# Reshaping a minibinder for a GCN5-related N-acetyltransferase

The target is a GCN5-related N-acetyltransferase from Roseobacteraceae.

Target sequence: MSLVAHETDRLSLQTWELQDFDAFAPIARDPDVMRFIADGRPWPDSRIGWFMGLQRAHHHSLGYCCWKLMEKGSDDLIGFCGIAPVLSMGETEIGWWLRPSHWHRGLAFEAASCVERAAFDVHGVSRLVARAYEANLPSVRLIRKLGMTFARSLDPTPVGSVLLFEKNAPPVDA

Starting binder: MKFKIDFDNFADYIEIINSPAYKKYKKMFKKALKNMLKEGLITEEYKKEQLKQFKEYALFTFFR

Co-folded model of the target and the binder:
């Protein structure tokens, strides 16, 4: 049973259920979505199922995950937004995917703004990182719009150059 | 970090899976599955499949 963790004007951010596979799988199989994800390749079913199970385990153990994005009104699953630990860096990373029909409508920024606030205010996270391929200009622009600052370039992949951004929680005023 | 589990450099993979951070993460994941099973949130078959896939995918990045 999905739990609503966070809400925005247009989105409900929820925990995952097994039946979400059929709605999510087309997004993870879409080459246009996946071209700037990791090795740039669409995911097989086993990796899709793994990702969903991981989010359920993260929620259960950490109290946060990459939440599925449900569009209000239609109840369509349109992607995800959330946070996850990055083992190699000892950091917490913010990230998102949206299906192509929902790009360029401000939805990714709406979700990411909500998740960032929740990370700092609710989930005990003092610092966030974000990674994006340099060529993924929409993602880089959105990361900068969130107020994240460039930290360094990471080792490139066959897809291209990778940029690392960071943001600390705002100071708490008295 | 956007590292892939299908590393060109097998030595990097071996170093990561032997690290204290990876071992701690694996323990957390196993404990989560054990508790979710006890709470009736997953089946034994689901838990076994998730543990099988951990070795394959735990180091894959899914962020952009």
């Amino acid at each position: 049973m999905s739990l609503v963790a966070h809400e925005t004007d247009r989105l409900s951010l929820q925990t995952w259920e097994l039946q979400d596979f059929d709605a999510f799988a087309p997004i993870a199989r879409d080459p246009d979505v996946m071209r700037f994800i990791a090795d740039g390749r669409p995911w097989p079913d086993s990796r899709i199922g793994w990702f969903m199970g991981l989010q359920r385990a993260h929620h259960h153990s950490l109290g946060y995950c990459c939440w599925k994005l449900m569009e209000k009104g239609s109840d369509d699953l349109i992607g995800f937004c959330g946070i996850a630990p990055v083992l190699s860096m000892g950091e917490t990373e913010i990230g998102w995917w949206l299906r192509p029909s929902h790009w360029h409508r401000g939805l990714a920024f709406e979700a990411a703004s909500c998740v960032e606030r929740a990370a700092f205010d609710v989930h005990g996270v003092s610092r966030l990182v974000a990674r994006a391929y340099e060529a993924n200009l929409p993602s880089v622009r959105l990361i900068r719009k969130l107020g994240m600052t460039f930290a360094r370039s990471l080792d490139p992949t066959p897809v291209g150059s990778v940029l690392l951004f960071e943001k600390n929680a705002p100071p708490v005023d008295a | 970090m956007k590292f892939k589990i299908d590393f060109d450099n097998f030595a990097d993979y071996i170093e990561i899976i032997n690290s204290p951070a990876y071992k701690k993460y694996k323990k957390m994941f196993k404990k989560a599955l054990k508790n979710m099973l006890k709470e009736g949130l997953i089946t034994e078959e689901y838990k076994k499949e998730q543990l099988k896939q951990f070795k394959e995918y735990a180091l894959f990045t899914f962020f952009r």

Every structure and every effect on binding described here is a computed prediction, not a measurement.

## 1. p.Met28Ile

Met28, in the binder's third helix, rests against the target's Ser61. Is p.Met28Ile likely to make the binder stickier?

No, it is predicted to be far less sticky, and the mutant cannot be placed reliably on the target. Isoleucine branches next to the backbone and may lack the reach and flexibility of methionine. The starting design remains the parent, the sequence to which changes are made.

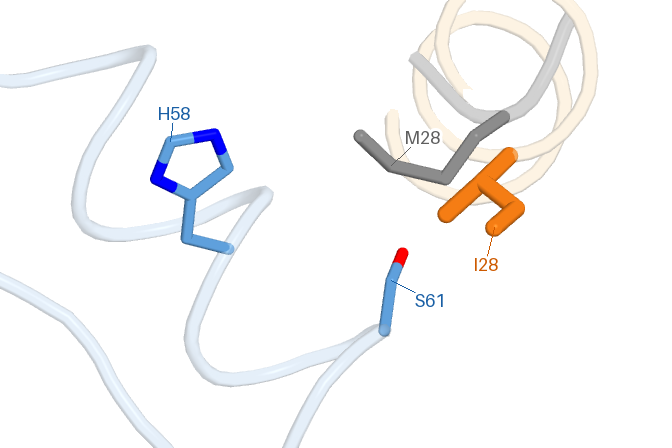
The p.Met28Ile change, with the old side chain in gray, the new one in orange, and target His58 and Ser61 in blue. In every panel, a dashed line is a polar contact in that particular model; some don't hold up in repeat predictions, and the text doesn't count them.

## 2. p.Ile5Glu

Ile5, in the binder's first helix, has no lasting contact with the target. Does the p.Ile5Glu mutant hold on as well as the parent?

Yes, and it is predicted to hold on better. Glu5 forms a salt bridge with target Arg41 and lies against target Asp39. The new attraction plausibly outweighs the cost of bringing two acids together. This mutant becomes the parent.

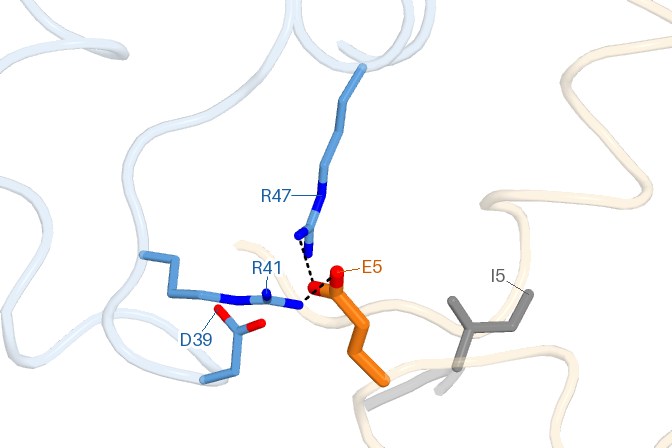
The p.Ile5Glu change with target Asp39, Arg41 and Arg47.

## 3. p.Asp12Glu

Asp12, in the binder's second helix, has no regular partner on the target. Would p.Asp12Glu hurt binding?

No, it is expected to have no real effect. Glu12 finds no partner either, so a longer side chain with the same charge probably matters little. The parent keeps Asp12.

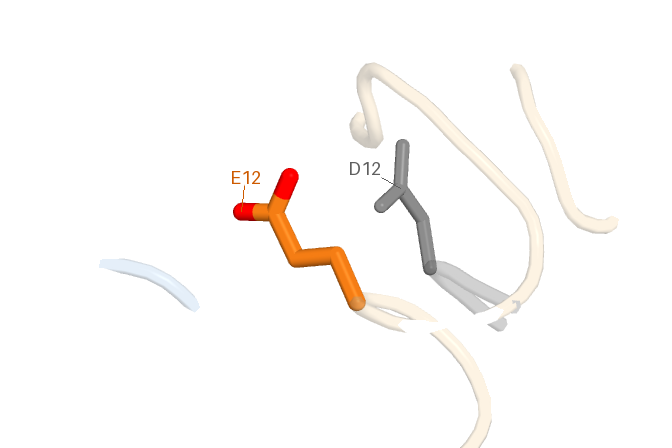
The p.Asp12Glu change, with no target residue near enough to draw.

## 4. p.Phe54Tyr

Phe54, in the binder's fourth helix, leans on target Trp50. Is p.Phe54Tyr favourable or unfavourable for binding?

Strongly unfavourable, by prediction, so Phe54 stays. Tyr54 still meets Trp50, while binder Asn35 loses touch with target His60. The added hydroxyl may be hard to accommodate, though these contacts do not explain so large a loss.

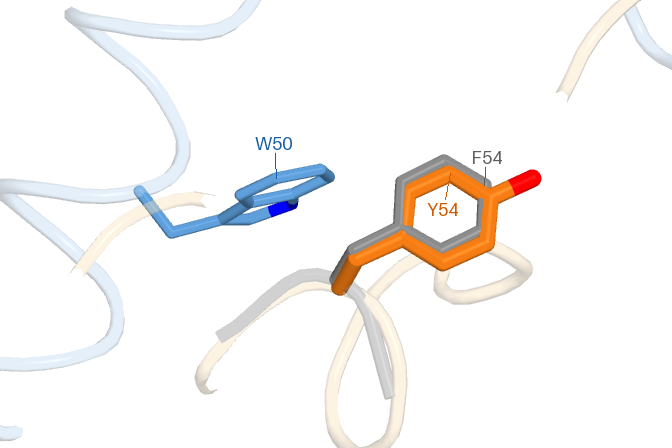
The p.Phe54Tyr change beside target Trp50.

## 5. p.Phe60Gln

Phe60, in the binder's C-terminal loop, lies against target Arg47. How does p.Phe60Gln alter the interaction?

The computed interaction is greatly diminished, and no dependable bound arrangement emerges. A phenyl ring offers arginine a broad, flat face that glutamine presumably cannot replace. The change is dropped.

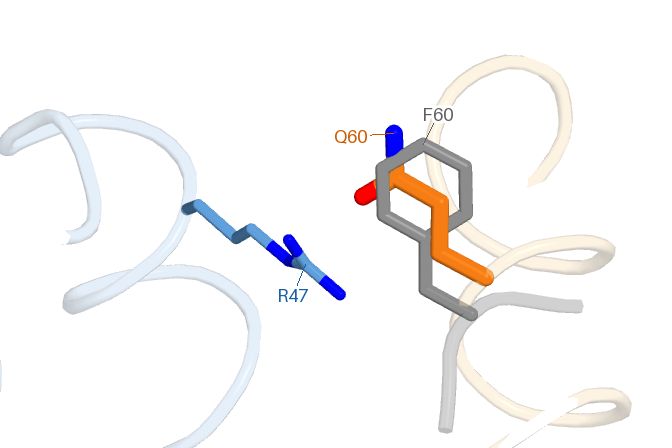
The p.Phe60Gln change beside target Arg47.

## 6. p.Phe60His

Histidine keeps a ring where binder Phe60 meets target Arg47. Is p.Phe60His likely to make the binder stickier?

No, the prediction is a much less sticky binder with no clear position on the target. Histidine is smaller and more polar than phenylalanine, which suggests that a ring alone is not enough here. The parent keeps Phe60.

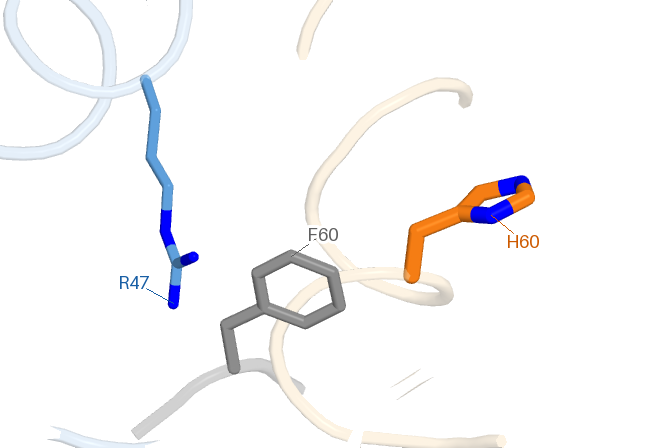
The p.Phe60His change overlaid on the parent's pose, with target Arg47.

## 7. p.Ala32Thr/p.Phe60Tyr/p.Arg64Asp

Ala32, in the binder's third helix, touches target Ala57. In the binder's tail, Phe60 meets target Arg47 and Arg64 meets target Ala132. Does p.Ala32Thr/p.Phe60Tyr/p.Arg64Asp hold on as well as the parent?

No, its modelled hold is far weaker, and its placement is too uncertain to show contacts. Crowding at position 32, a hydroxyl at 60 or a reversed charge at 64 could each contribute, and their effects cannot be separated. None is kept.

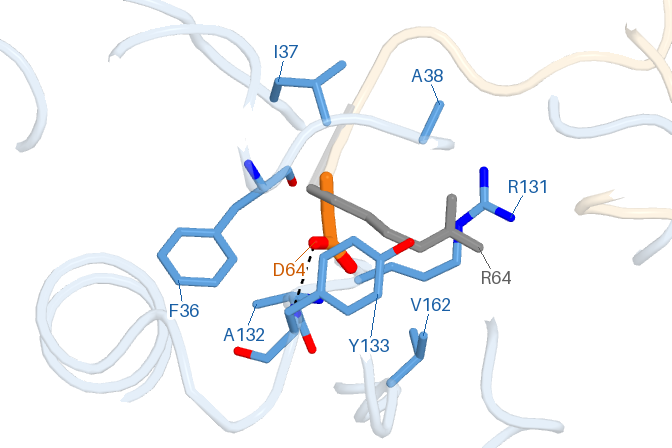
The p.Arg64Asp change with target Phe36, Arg131, Ala132 and Tyr133.

## 8. p.Phe54Glu

Binder Phe54 presents a nonpolar ring to target Trp50. Would p.Phe54Glu hurt how the binder sticks?

Yes, it is predicted to hurt badly, leaving no convincing complex. Taken with the tyrosine result, this suggests that the site tolerates polar groups poorly, whether charged or neutral. The parent stands.

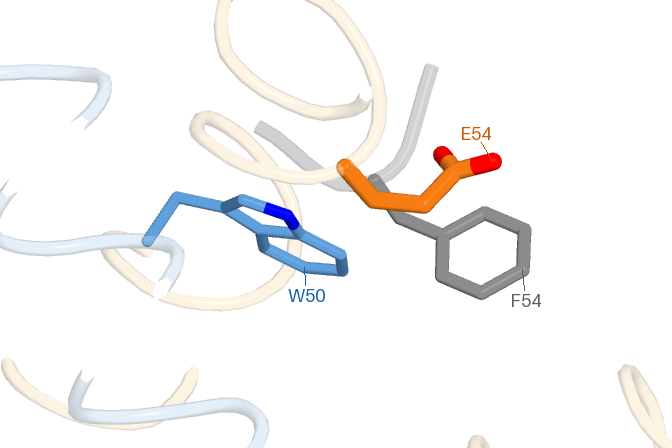
The p.Phe54Glu change overlaid on the parent's pose, with target Trp50.

## 9. p.Arg64Trp

Arg64, the binder's last residue, touches target Ala132. Is p.Arg64Trp favourable or unfavourable?

Neither, as it looks neutral in the prediction. Trp64 spreads over target Arg131, Ala132, Tyr133 and Val162, and binder Gln50 gains contact with target Trp50. More contact need not mean a better interface, perhaps because pinning down a mobile chain end has a cost. The parent keeps Arg64.

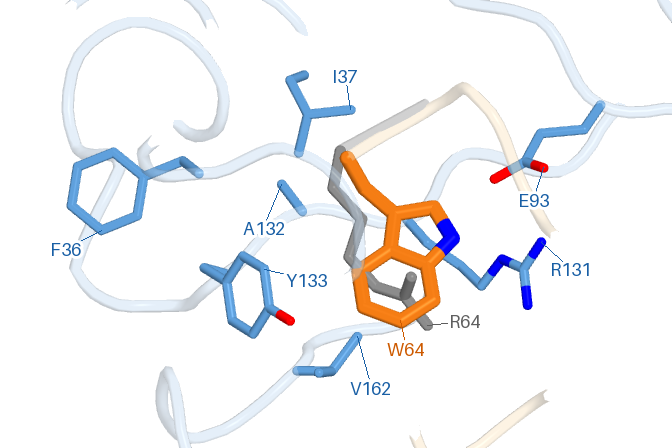
The p.Arg64Trp change with target Arg131, Ala132, Tyr133 and Val162.

## 10. p.Thr61Asp

Thr61, in the binder's tail, touches target Ala38, hydrogen-bonds to target Arg131 and has a backbone hydrogen bond to target Arg47. How does p.Thr61Asp alter the interaction?

The predicted interaction is enhanced. Asp61 gives up Ala38, keeps the backbone bond and forms a salt bridge with Arg131. Binder Gln50 also settles against target Trp50. Turning a neutral hydrogen bond into a charge pair is the likely source of the gain, and this mutant becomes the parent.

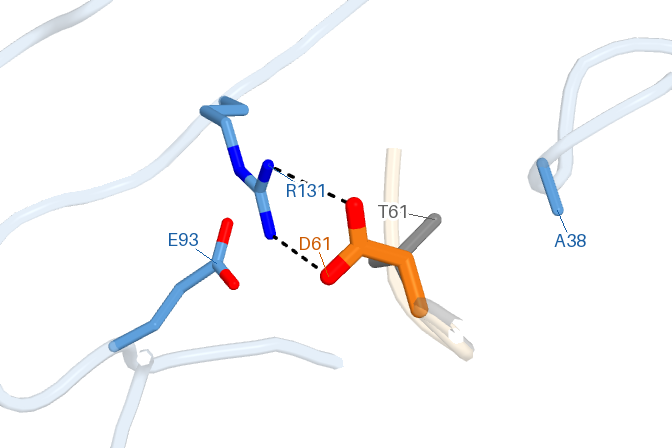
The p.Thr61Asp change with target Ala38, Glu93 and Arg131.

## 11. p.Ala32Gln

The methyl group of binder Ala32 sits by target Ala57, where helix meets helix. Is p.Ala32Gln likely to make the binder stickier?

No, it is expected to be far less sticky, and no reliable binding position is found. Alanines let helices approach closely, so glutamine probably needs more room than exists. Ala32 stays.

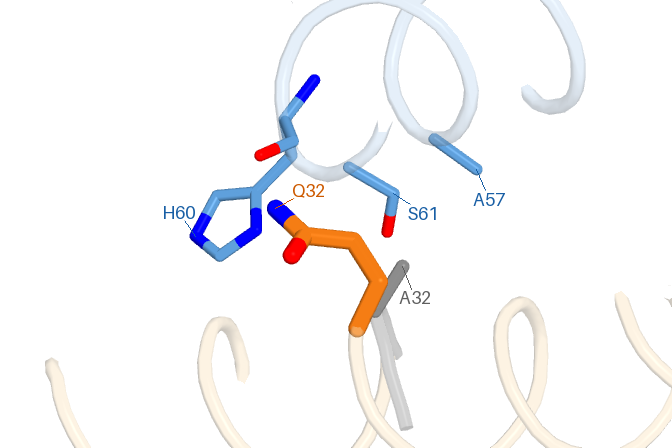
The p.Ala32Gln change overlaid on the parent's pose, with target Ala57, His60 and Ser61.

## 12. p.Phe54His

In the current parent, binder Phe54 only grazes target Trp50. Does p.Phe54His hold on as well?

No, it is predicted to hold on much less well and is set aside. His54 gains a hydrogen bond to Trp50, but the binder moves on the target. Since tyrosine and glutamate also fare poorly, the phenyl ring may support the binder's own packing more than its faint target contact suggests.

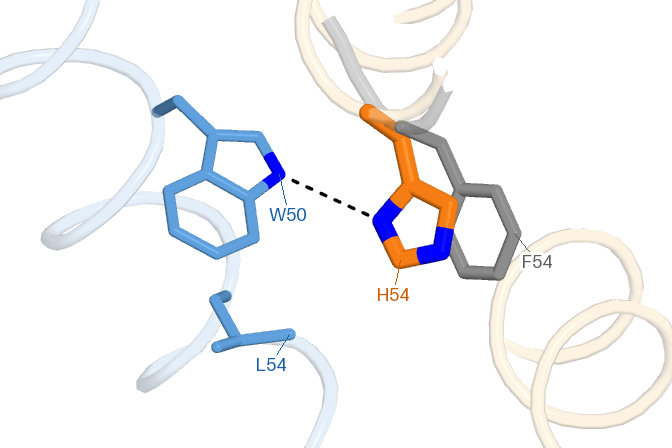
The p.Phe54His change with target Trp50 and Leu54.

## 13. p.Phe29Leu/p.Phe62Tyr/p.Phe63Met

Phe29, in the binder's third helix, covers target Leu54 and Ala57. Binder Phe62 nestles among target Trp43, Phe51, Leu54, Cys66 and Ala84, with a backbone hydrogen bond to target Trp97. Binder Phe63 lies on the target's strands at Cys66, Phe80, Glu93, Ile94 and Gly95. Would p.Phe29Leu/p.Phe62Tyr/p.Phe63Met hurt binding?

Yes, the computed loss is large, and the parent stands. Leu29 reaches only Leu54, Tyr62 merely brushes target Ala84, Val86 and Leu87, and Met63 contacts target Cys66, Ile83, Glu93 and Gly95. Binder Asp61 also loses its backbone bond to target Arg47. The tail seems to be unseated from its pocket, though no single change can be blamed.

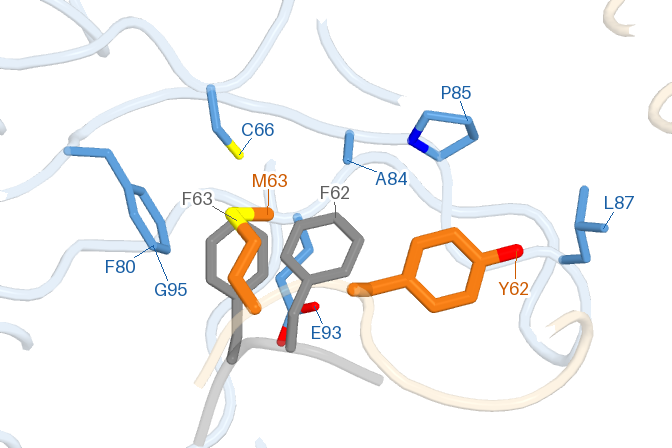
The p.Phe62Tyr/p.Phe63Met changes with target Cys66, Phe80, Ala84, Leu87 and Glu93.

## 14. p.Phe29Asn

Binder Phe29 faces the nonpolar side chains of target Leu54 and Ala57. Is p.Phe29Asn favourable or unfavourable?

It is predicted to be highly unfavourable, with no well-defined complex. A short, polar amide probably cannot cover this hydrophobic patch. The parent keeps Phe29.

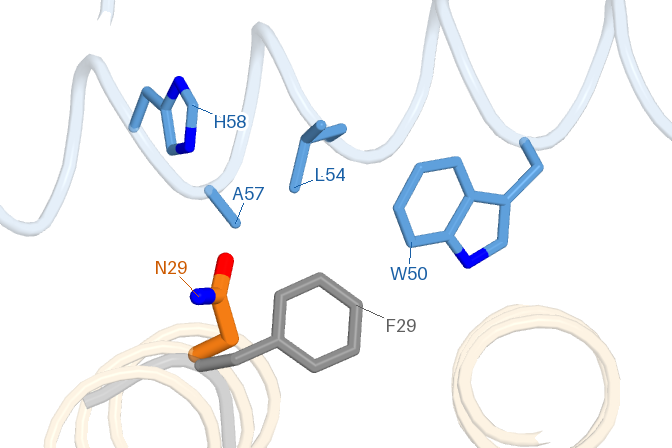
The p.Phe29Asn change with target Trp50, Leu54, Ala57 and His58.

## 15. p.Met36Gln/p.Phe54Trp/p.Asp61Asn

Met36, in the binder's third helix, rests on target Arg56 and His60. Binder Phe54 skims target Trp50, and binder Asp61 pairs with target Arg131. How does p.Met36Gln/p.Phe54Trp/p.Asp61Asn alter the interaction?

The modelled interaction is sharply diminished, and the binder's position becomes uncertain. Glutamine adds polarity, tryptophan adds bulk, and asparagine lacks the charge for a salt bridge. Any of these might be responsible, and all are dropped.

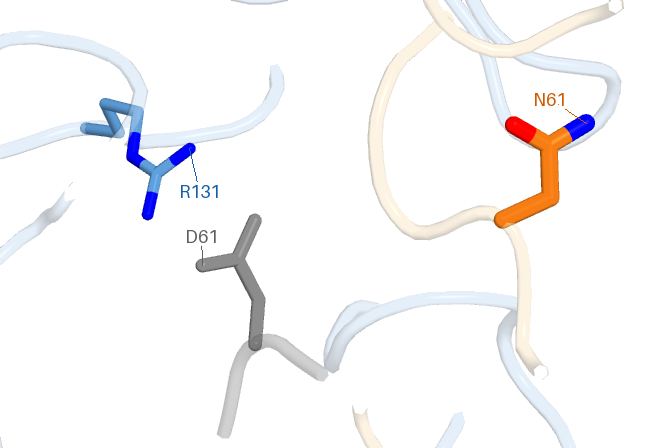
The p.Asp61Asn change overlaid on the parent's pose, with target Arg131.

## 16. p.Tyr22Arg/p.Ala32Pro/p.Tyr57Thr

In the binder's third helix, Tyr22 just reaches target Leu87 and Ala32 meets target Ala57. Tyr57, in its fourth helix, hydrogen-bonds to target Ser46 and lies along target Ser46, Arg47 and Trp50. Is p.Tyr22Arg/p.Ala32Pro/p.Tyr57Thr likely to make the binder stickier?

No, it is predicted to be much less sticky, with no trustworthy fit to the target. Proline may distort the helix, and losing the tyrosines removes aromatic surface, but this mutant cannot tell those causes apart. The parent is retained.

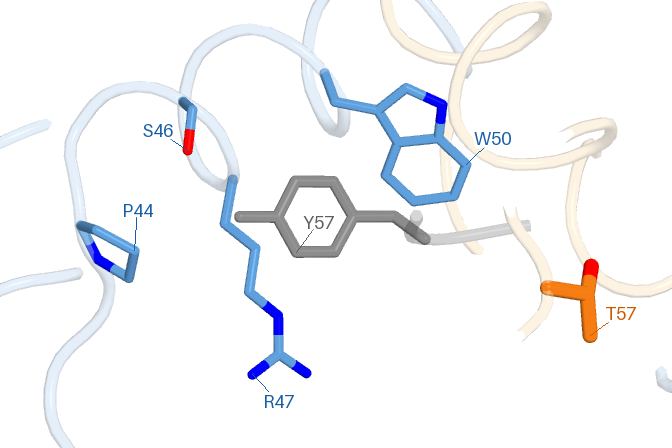
The p.Tyr57Thr change overlaid on the parent's pose, with target Pro44, Ser46, Arg47 and Trp50.

## 17. p.Leu41Phe

Leu41, in the loop between the binder's third and fourth helices, makes a backbone hydrogen bond to target Arg56. Does p.Leu41Phe hold on as well as the parent?

No, its predicted hold is far poorer, so the change is dropped. Yet the backbone bond survives, and binder Met36 even gains contact with target Ala57. The contacts leave this loss unexplained.

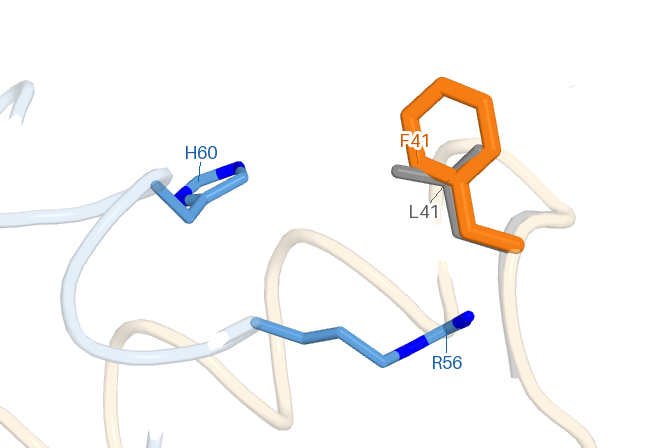
The p.Leu41Phe change with target Arg56 and His60.

## 18. p.Ala32Asn

Binder Ala32 meets target Ala57, and asparagine is one carbon shorter than the glutamine tried there. Would p.Ala32Asn hurt binding?

Yes, it is expected to hurt severely, and the mutant finds no settled position. Both amides are larger and more polar than alanine, which fits the idea of a tight, nonpolar gap. Ala32 stays.

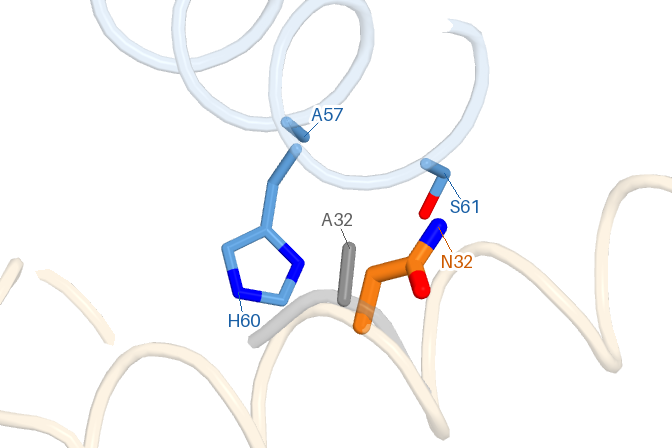
The p.Ala32Asn change overlaid on the parent's pose, with target Ala57, His60 and Ser61.

## 19. p.Asp8Tyr/p.Met36Phe/p.Leu41Glu

Asp8, in a binder loop, sits near the like-charged target Asp155. Binder Met36 rests on target Arg56 and His60, and binder Leu41 has its backbone bond to Arg56. Is p.Asp8Tyr/p.Met36Phe/p.Leu41Glu favourable or unfavourable?

Favourable, by prediction, and all three changes are kept. Tyr8 has no lasting target contact, Phe36 covers target Arg56, Ala57 and His60, and Glu41 trades the backbone bond for a salt bridge with Arg56. Target His60 gains contact with binder Ala32 and hydrogen-bonds to binder Asn35 in place of binder Glu39. Less repulsion, fuller packing and a new charge pair may all help, but none is tested alone.

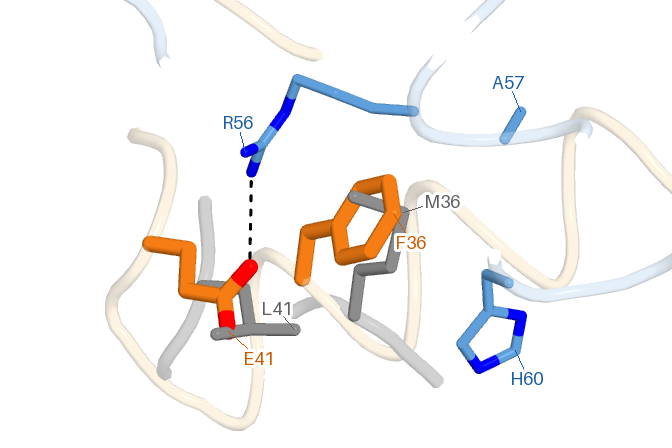
The p.Met36Phe/p.Leu41Glu changes with target Arg56, Ala57 and His60.

## What this target wants from a binder

The best design overall carries p.Ile5Glu/p.Asp8Tyr/p.Met36Phe/p.Leu41Glu/p.Thr61Asp. It is predicted to bind far better than the starting design, and its interface is modelled with confidence.

Final binder: MKFKEDFYNFADYIEIINSPAYKKYKKMFKKALKNFLKEGEITEEYKKEQLKQFKEYALFDFFR

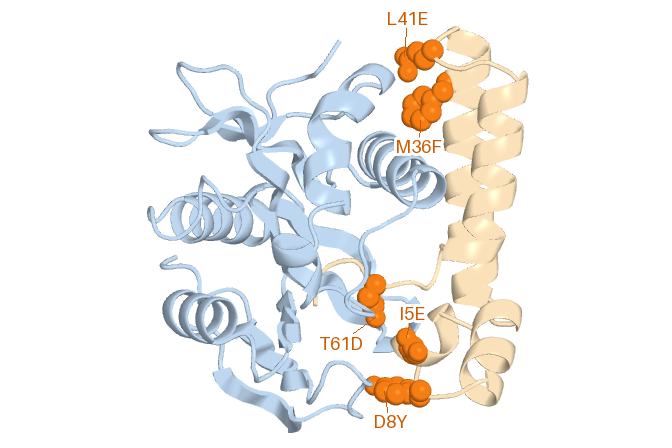
The final complex, with the target in pale blue, the binder in pale orange, and side chains that differ from the start as orange spheres.

The predictions favour a close, nonpolar fit along the target helix that runs through Trp50 and Ala57. On the binder, that means flexible Met28, aromatic Phe29, small Ala32 and Phe54 with its plain phenyl ring. In the tail, they favour Phe60 against target Arg47. Binder Phe62 and Phe63 fill a largely hydrophobic pocket, and binder Phe36 and Tyr57 add aromatic cover along the target helix, though these four positions are changed only in combinations.

Around this core, the predictions favour acids near the target's arginines. The clearest case is binder Asp61 with target Arg131, while binder Glu41 with target Arg56 is supported only as part of a group. Binder Glu5 also helps, although its bridge to target Arg41 is absent from the final model, where binder Asp6 pairs with target Arg47.

The predictions argue against larger or more polar residues at binder position 32, polar replacements at 29, 54 and 60, isoleucine at 28 and phenylalanine at 41. Extra bulk at 64 brings no clear gain. They favour preserving the shape of the nonpolar core and matching the target's charges at its edges.